# Tuning a minibinder against an F420-dependent oxidoreductase

The starting design is a helical minibinder of 65 residues that rests two helices against its target, a TIGR03618 family F420-dependent PPOX class oxidoreductase from the Terrabacteria group.

Target sequence: MAYSAALEAFLAEPRNVMVAGIRKDGRPHLSPNWFFWDGERFYVSTTRKRVKYAIFRRDPRAELVVDDATGYRYVRVPATTEIREDVGANVSLFRAIREKHGRATPPDDQLAADLLADDRVLLVFTPTAPSSSWTSVGLT

Starting binder: VMTIRQQSILSKARYVRLQLAELERQNGGGDPAARREFQDDIDEIAEEMDPEELELFMRLFAELQ

Predicted structure:
Amino acid sequence: MAYSAALEAFLAEPRNVMVAGIRKDGRPHLSPNWFFWDGERFYVSTTRKRVKYAIFRRDPRAELVVDDATGYRYVRVPATTEIREDVGANVSLFRAIREKHGRATPPDDQLAADLLADDRVLLVFTPTAPSSSWTSVGLT
Amino acid sequence: VMTIRQQSILSKARYVRLQLAELERQNGGGDPAARREFQDDIDEIAEEMDPEELELFMRLFAELQ
């Protein structure tokens, strides 16, 4: 339980997740992202014009690392990616990402309109292994 | 003594510095596709920041040379 509680606290703090995807030519693409962890999945907001949208549209395989900026504490999570295009149906998750990272958000109707105007989508990363098997360093 | 949110901004500044250094090592700045990908990643990072965070990012980025 202490291990699980430490991991949950680490993921709940406003840290980046480094998201790795597979480019068309097979080389990895890495980018730092704000995220929300709901105990089951990682959620990242992006727009359709971004490289990572095209990457995950083509190949859902992902690897995630959440670290503490020093690299001495981190968790690495293998995942598969789903893209959710309906921003209205997922407005609460977009809010959760933004508010975790310190952004004020408007009421649901306005937030949904803003997300649509920005051409936003939600990247949903589902771990492909249970949390007990994830690589975890310095989190105890 | 940085907050976790400030550490997140520092990590993004470090990421951008590393990607820029890699591009500069590659044939005087990398091929056009690599440069467009770098610019796309930077644009997305900047979009996430409010004015206060962007100011911190720019200061930390400058200090990391």

The binder's first helix runs past target Pro14, Asn16 and Pro32. Its second presents acidic side chains to target Arg23, Arg50, Lys52 and Arg120. All structures and binding outcomes here are computational estimates, and none has been measured. Each round alters the parent, meaning the best design so far.

Round 1. True or false: R5V with Y15F would favor binding to the target? Prediction: True. In helix 1, Val5 settles against target Pro14 and His101, which the arginine only grazes. Phe15 gives up the tyrosine's hydrogen bond to the target's Leu30 backbone and lies against Met18 and Pro32. Better nonpolar packing may explain the gain, though neither change can be credited alone. Both are carried forward.

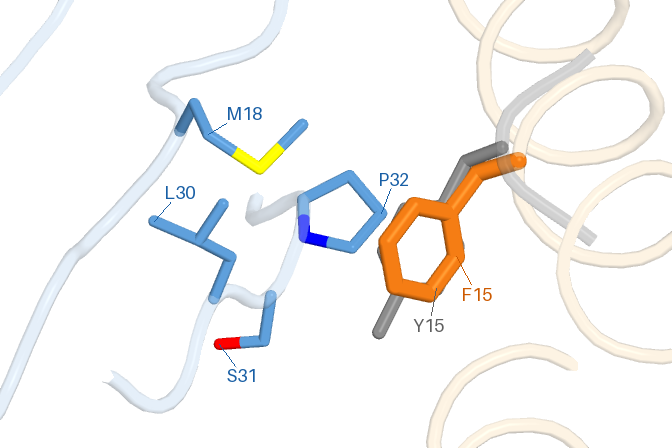
Y15F is shown near target Met18, Leu30, Ser31 and Pro32, with the old side chain gray, the new one orange and target residues blue. Only one of the repeated predictions is pictured each time, with dashes for its possible hydrogen bonds; the discussion ignores those that don't recur across predictions.

Round 2. Does D41Y weaken or strengthen the association with the target? Prediction: It strengthens it greatly. The parent's Asp41, in helix 2, hardly reaches target His29. Tyr41 lies against target Ser31 and Pro32 and hydrogen-bonds to the Pro32 backbone, suggesting that the larger side chain fills unused space. This variant becomes the parent.

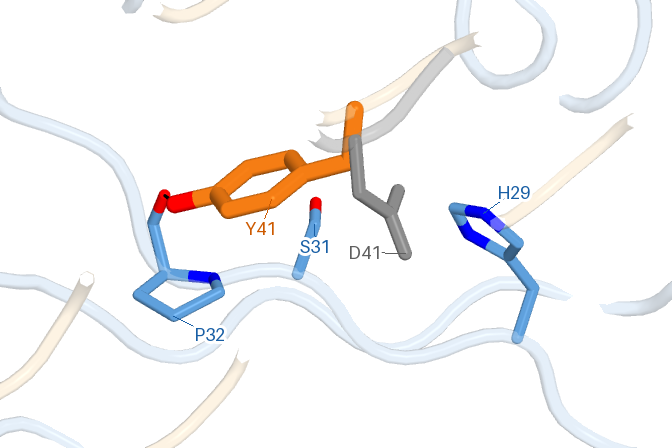
D41Y is shown with target His29, Ser31 and Pro32.

Round 3. Does V5F with S8E raise, lower or preserve binding? Prediction: It lowers it sharply. Phe5 loses the valine's hold on target Pro14 and His101. Glu8 gains a salt bridge to target Arg15 and hydrogen bonds to Asn16, but the serine's bond to target Trp34 disappears, as does packing on that ring by binder Ile9 and Lys12. The new polar contacts apparently cannot make up for these losses, and the parent stays.

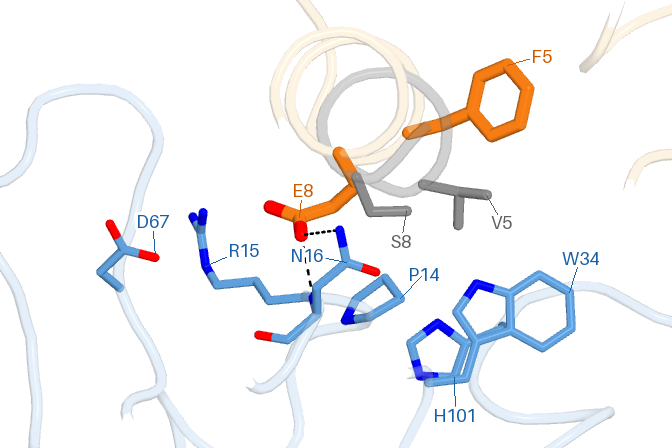
V5F and S8E appear with target Pro14, Arg15, Asn16, Trp34 and His101.

Round 4. With F15W and E47T, is binding increased, decreased or unchanged? Prediction: Greatly decreased. Trp15 keeps contact with target Pro32 but trades Leu30 for Ser31. In helix 2, binder Thr47 reaches target Arg103, Asp118 and Arg120 but forfeits the glutamate's salt bridges to Lys49 and Arg50. Either the added bulk or the lost charge could be responsible, and neither change is kept.

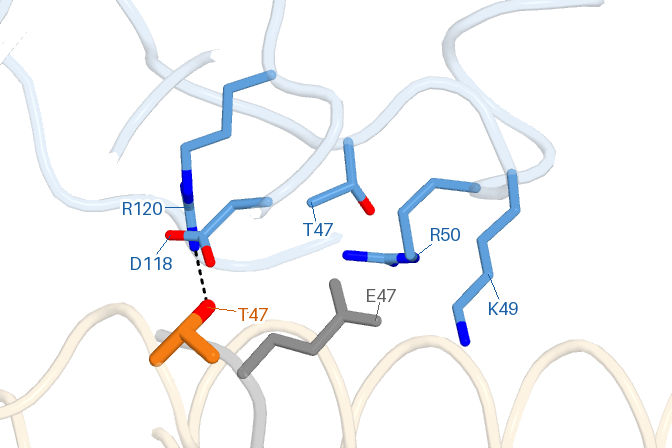
E47T is drawn among target Thr47, Lys49, Arg50, Asp118 and Arg120.

Round 5. Would E48Q make the design worse or better at binding? Prediction: Much worse. Glu48, in helix 2, leans on target Trp34 and makes a backbone hydrogen bond to Arg103. The variant cannot be placed reliably, so its contacts are unknown. Because glutamine is similar in size, the missing charge is the likely cause. Glu48 stays.

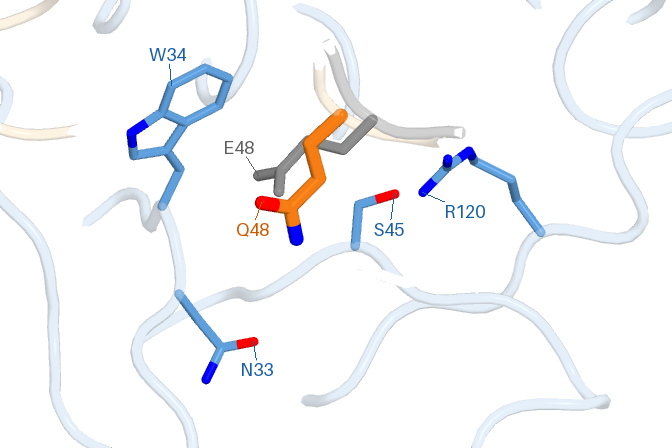
E48Q is laid onto the parent's pose beside target Asn33, Trp34, Ser45 and Arg120.

Round 6. Does a variant with I9M and K12V gain or lose affinity? Prediction: It loses a great deal. In the parent's first helix, Ile9 and Lys12 both touch target Trp34, and the lysine also lies along Asn16, Pro32 and Asn33. Valine may be too short for that span, but with two changes and no dependable model of the complex, the cause is uncertain. Both are dropped.

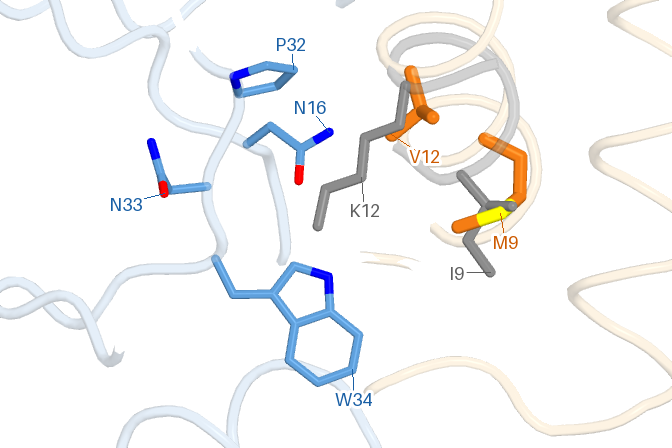
I9M and K12V are shown with target Asn16, Pro32, Asn33 and Trp34.

Round 7. True or false: relative to the parent, S8H with E47T would favor binding? Prediction: False; it would strongly disfavor it. No trustworthy pose emerges. Histidine may crowd the spot where Ser8 bonds to target Asn16 and Trp34, while threonine cannot form Glu47's salt bridges to target Lys49 and Arg50. Their effects cannot be separated, and the parent stands.

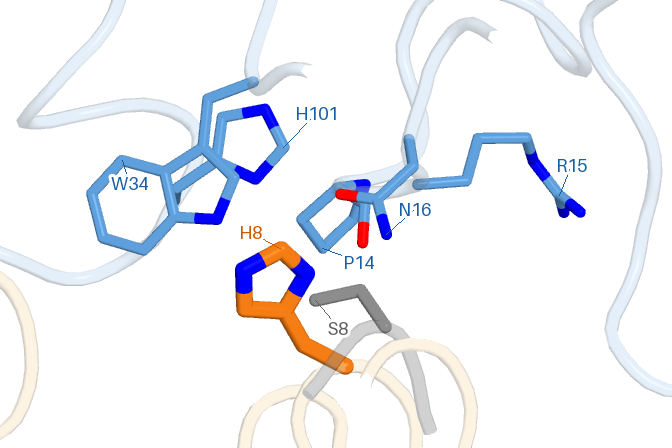
S8H appears beside target Pro14, Arg15, Asn16, Trp34 and His101.

Round 8. Does D50E weaken or strengthen the association? Prediction: Neither, to any clear degree. Binder Asp50, in the loop after helix 2, only brushes target Arg103, whereas the longer glutamate forms a salt bridge with it. That pairing between flexible side chains may be worth little, and the change is not kept.

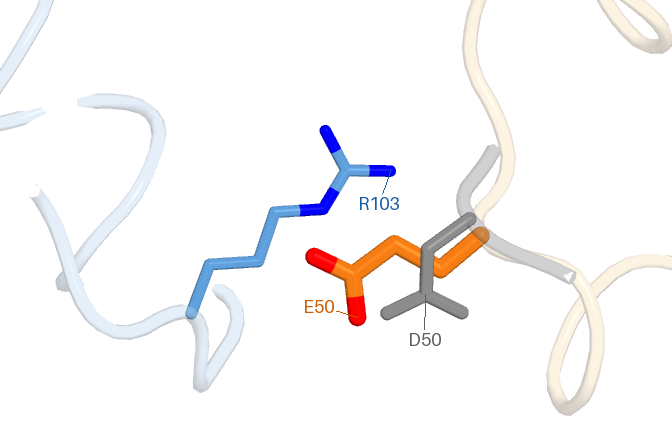
D50E is shown with target Arg103.

Round 9. Does E48Y raise, lower or preserve binding? Prediction: It lowers it steeply. The glutamate beside target Trp34 and Arg103 gives way to a bulky neutral ring, and the binder's placement becomes uncertain. As with glutamine, loss of the negative charge is a plausible reason. The parent is retained.

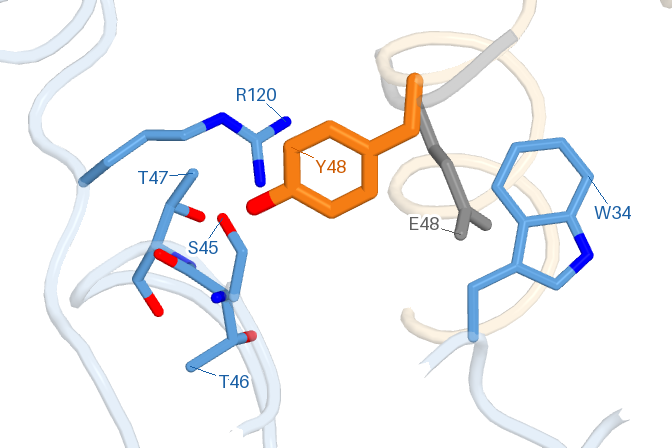
E48Y is laid onto the parent's pose near target Trp34, Ser45, Thr46, Thr47 and Arg120.

Round 10. Would you class binding after D43Q as increased, decreased or unchanged? Prediction: About unchanged. In helix 2, Gln43 hydrogen-bonds to target Arg50, which the aspartate scarcely meets. Binder Asp40, Glu44 and Glu47 already engage that arginine, so another partner may add little. Asp43 stays.

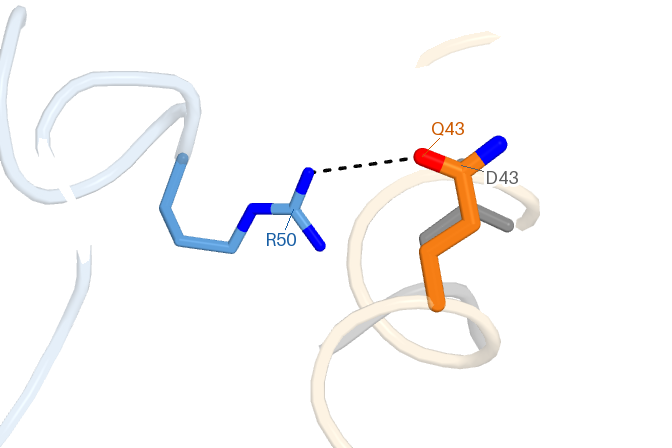
D43Q is drawn with target Arg50.

Round 11. Would E37N make this a worse binder or a better one? Prediction: Worse. Glu37, in helix 2, forms a salt bridge with target Arg23 and rests against Val51. The shorter, neutral asparagine makes only glancing contact with either, which probably accounts for the decline. The change is dropped.

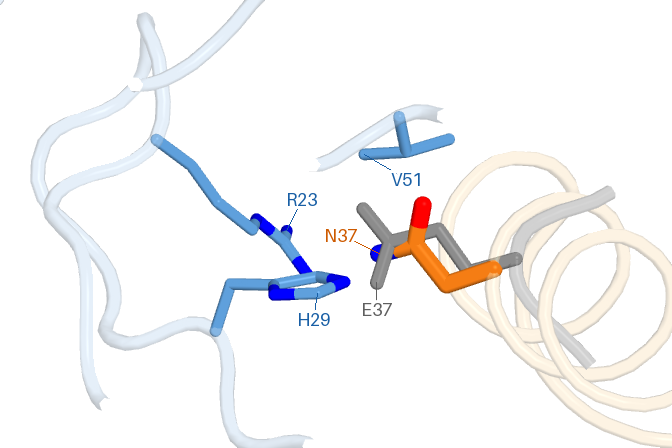
E37N appears with target Arg23, His29 and Val51.

Round 12. Does the K12E variant gain or lose affinity compared with the parent? Prediction: It loses heavily. Lys12 stretches across target Asn16, Pro32, Asn33 and Trp34, while the glutamate variant finds no convincing pose. This single change shows that the position matters in its own right, perhaps through lysine's length, its charge or both. Lys12 stays.

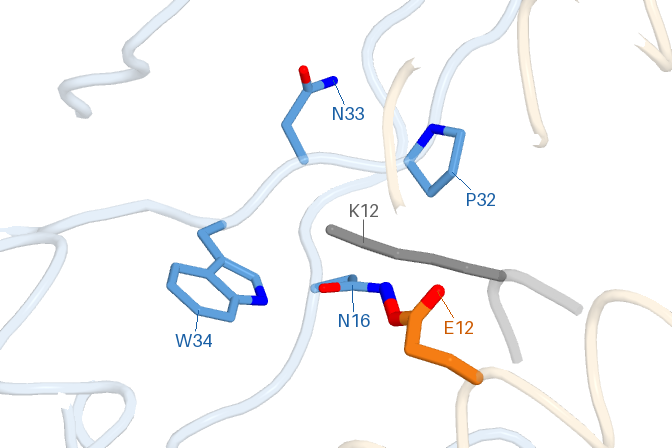
K12E is shown among target Asn16, Pro32, Asn33 and Trp34.

Round 13. True or false: E48D would favor binding? Prediction: False; binding would be essentially unaffected. Asp48 gives up packing against target Trp34, keeps the backbone hydrogen bond to Arg103 and adds a salt bridge to Arg120, while binder Met49 now meets Trp34. Alongside the glutamine and tyrosine results, this suggests that charge matters more here than exact length. The parent keeps Glu48.

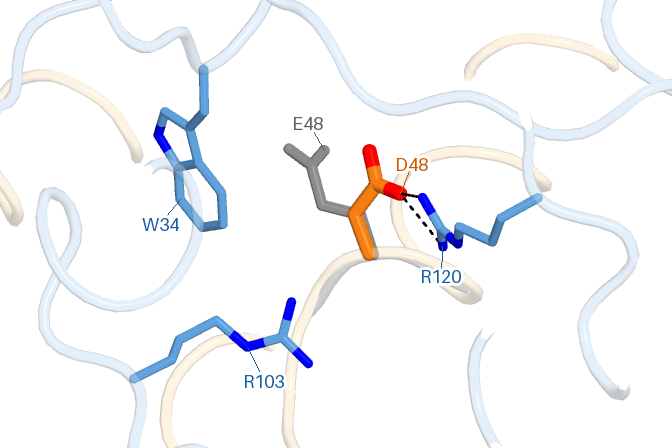
E48D is drawn with target Trp34, Arg103 and Arg120.

Round 14. Does E53Q weaken or strengthen the association? Prediction: It strengthens it. In helix 3, Gln53 retains the glutamate's contact with target Trp34 and adds a hydrogen bond to the His101 backbone. An amide can donate to a backbone carbonyl as a carboxylate cannot, which may explain the gain. Binder Met49 also meets target Trp34, and Lys12 exchanges packing on target Pro32 for a hydrogen bond to its backbone. This variant becomes the parent.

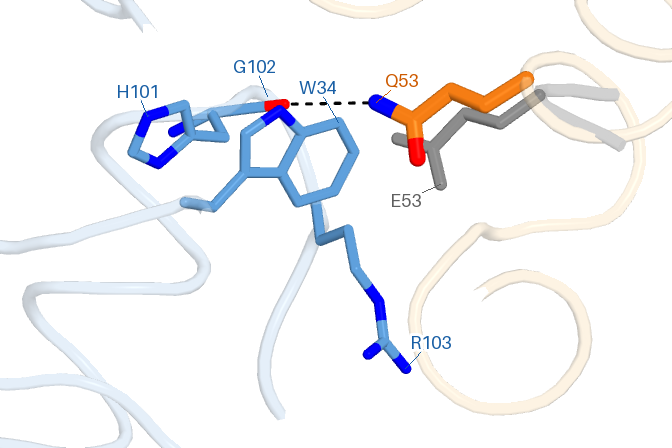
E53Q appears beside target Trp34, His101, Gly102 and Arg103.

Round 15. Does E37K raise, lower or preserve binding? Prediction: It lowers it. Lys37 puts a positive charge beside target Arg23, presumably turning the glutamate's attraction into repulsion. Binder Tyr41 also loses its packing and hydrogen bond at target Pro32. Glu37 stays.

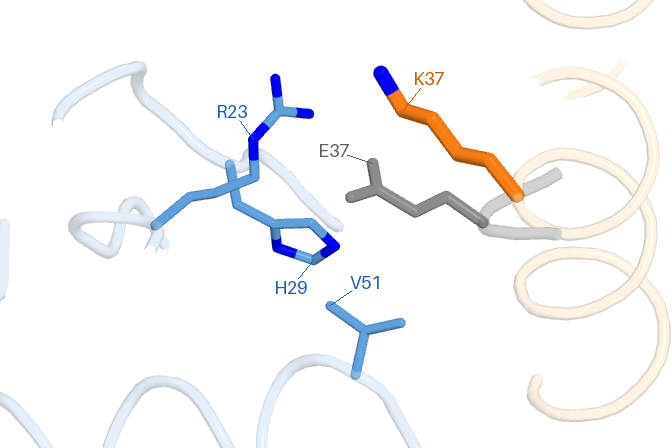
E37K is shown with target Arg23, His29 and Val51.

Round 16. With V5Q and E37D, is binding increased, decreased or unchanged? Prediction: Roughly unchanged. Gln5 preserves the valine's contacts with target Pro14 and His101 and adds hydrogen bonds to the histidine. Asp37 holds the salt bridge to target Arg23 but no longer rests on Val51. The changes may each be neutral or may offset one another, and neither is kept.

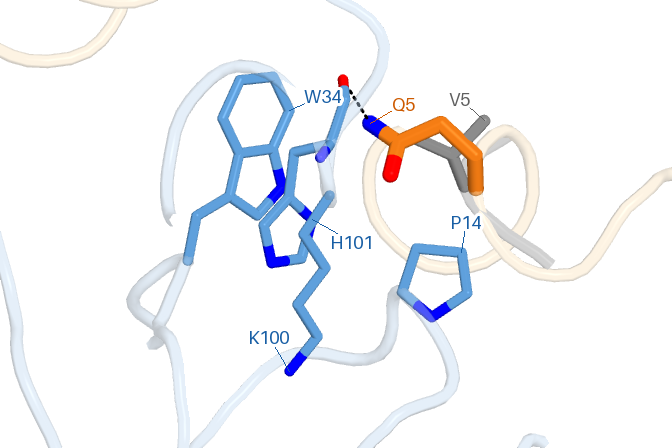
V5Q is drawn with target Pro14, Trp34, Lys100 and His101.

The best design overall comes from round 14. It carries R5V, Y15F, D41Y and E53Q, has a confidently modelled interface, and is predicted to bind far better than the start.

Final binder: VMTIVQQSILSKARFVRLQLAELERQNGGGDPAARREFQDYIDEIAEEMDPEQLELFMRLFAELQ

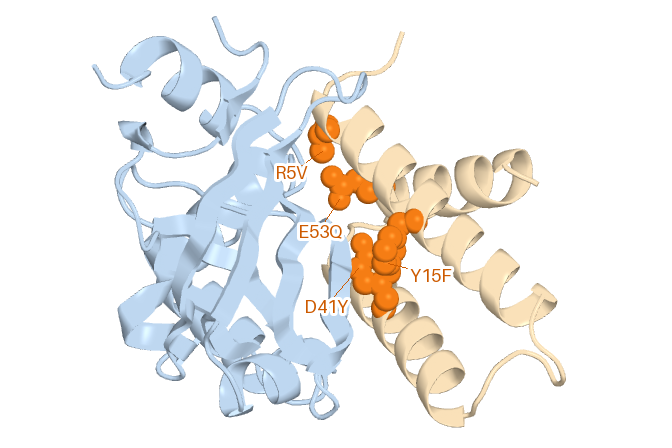
The whole final complex is shown with the target pale blue, the binder pale orange and the side chains that differ from the start as orange spheres.

The predictions favor a binder that packs closely around target Pro32 and Trp34. Tyr41 and Phe15 cover the proline, Ile9, Met49 and Gln53 surround the tryptophan, and the long Lys12 links the two sites. Tyr41, Lys12 and Gln53 also hydrogen-bond to the target's backbone. Valine or perhaps glutamine at binder position 5, a small serine at 8 and phenylalanine at 15 appear suitable, although that evidence comes only from paired changes.

The predictions also favor acids facing the target's basic residues: at binder position 37 for target Arg23, and at 48 near target Arg103 and Arg120, with aspartate apparently tolerated at both. Binder Asp40, Glu44 and Glu47 supply further salt bridges, though none is tested alone. The changes to avoid are neutralizing 37 or 48, reversing the charge at 12 or 37 and, less certainly, placing bulky rings at 5 or 8 or removing the acid at 47. Extra polar contacts at 43 and 50 bring no clear predicted gain.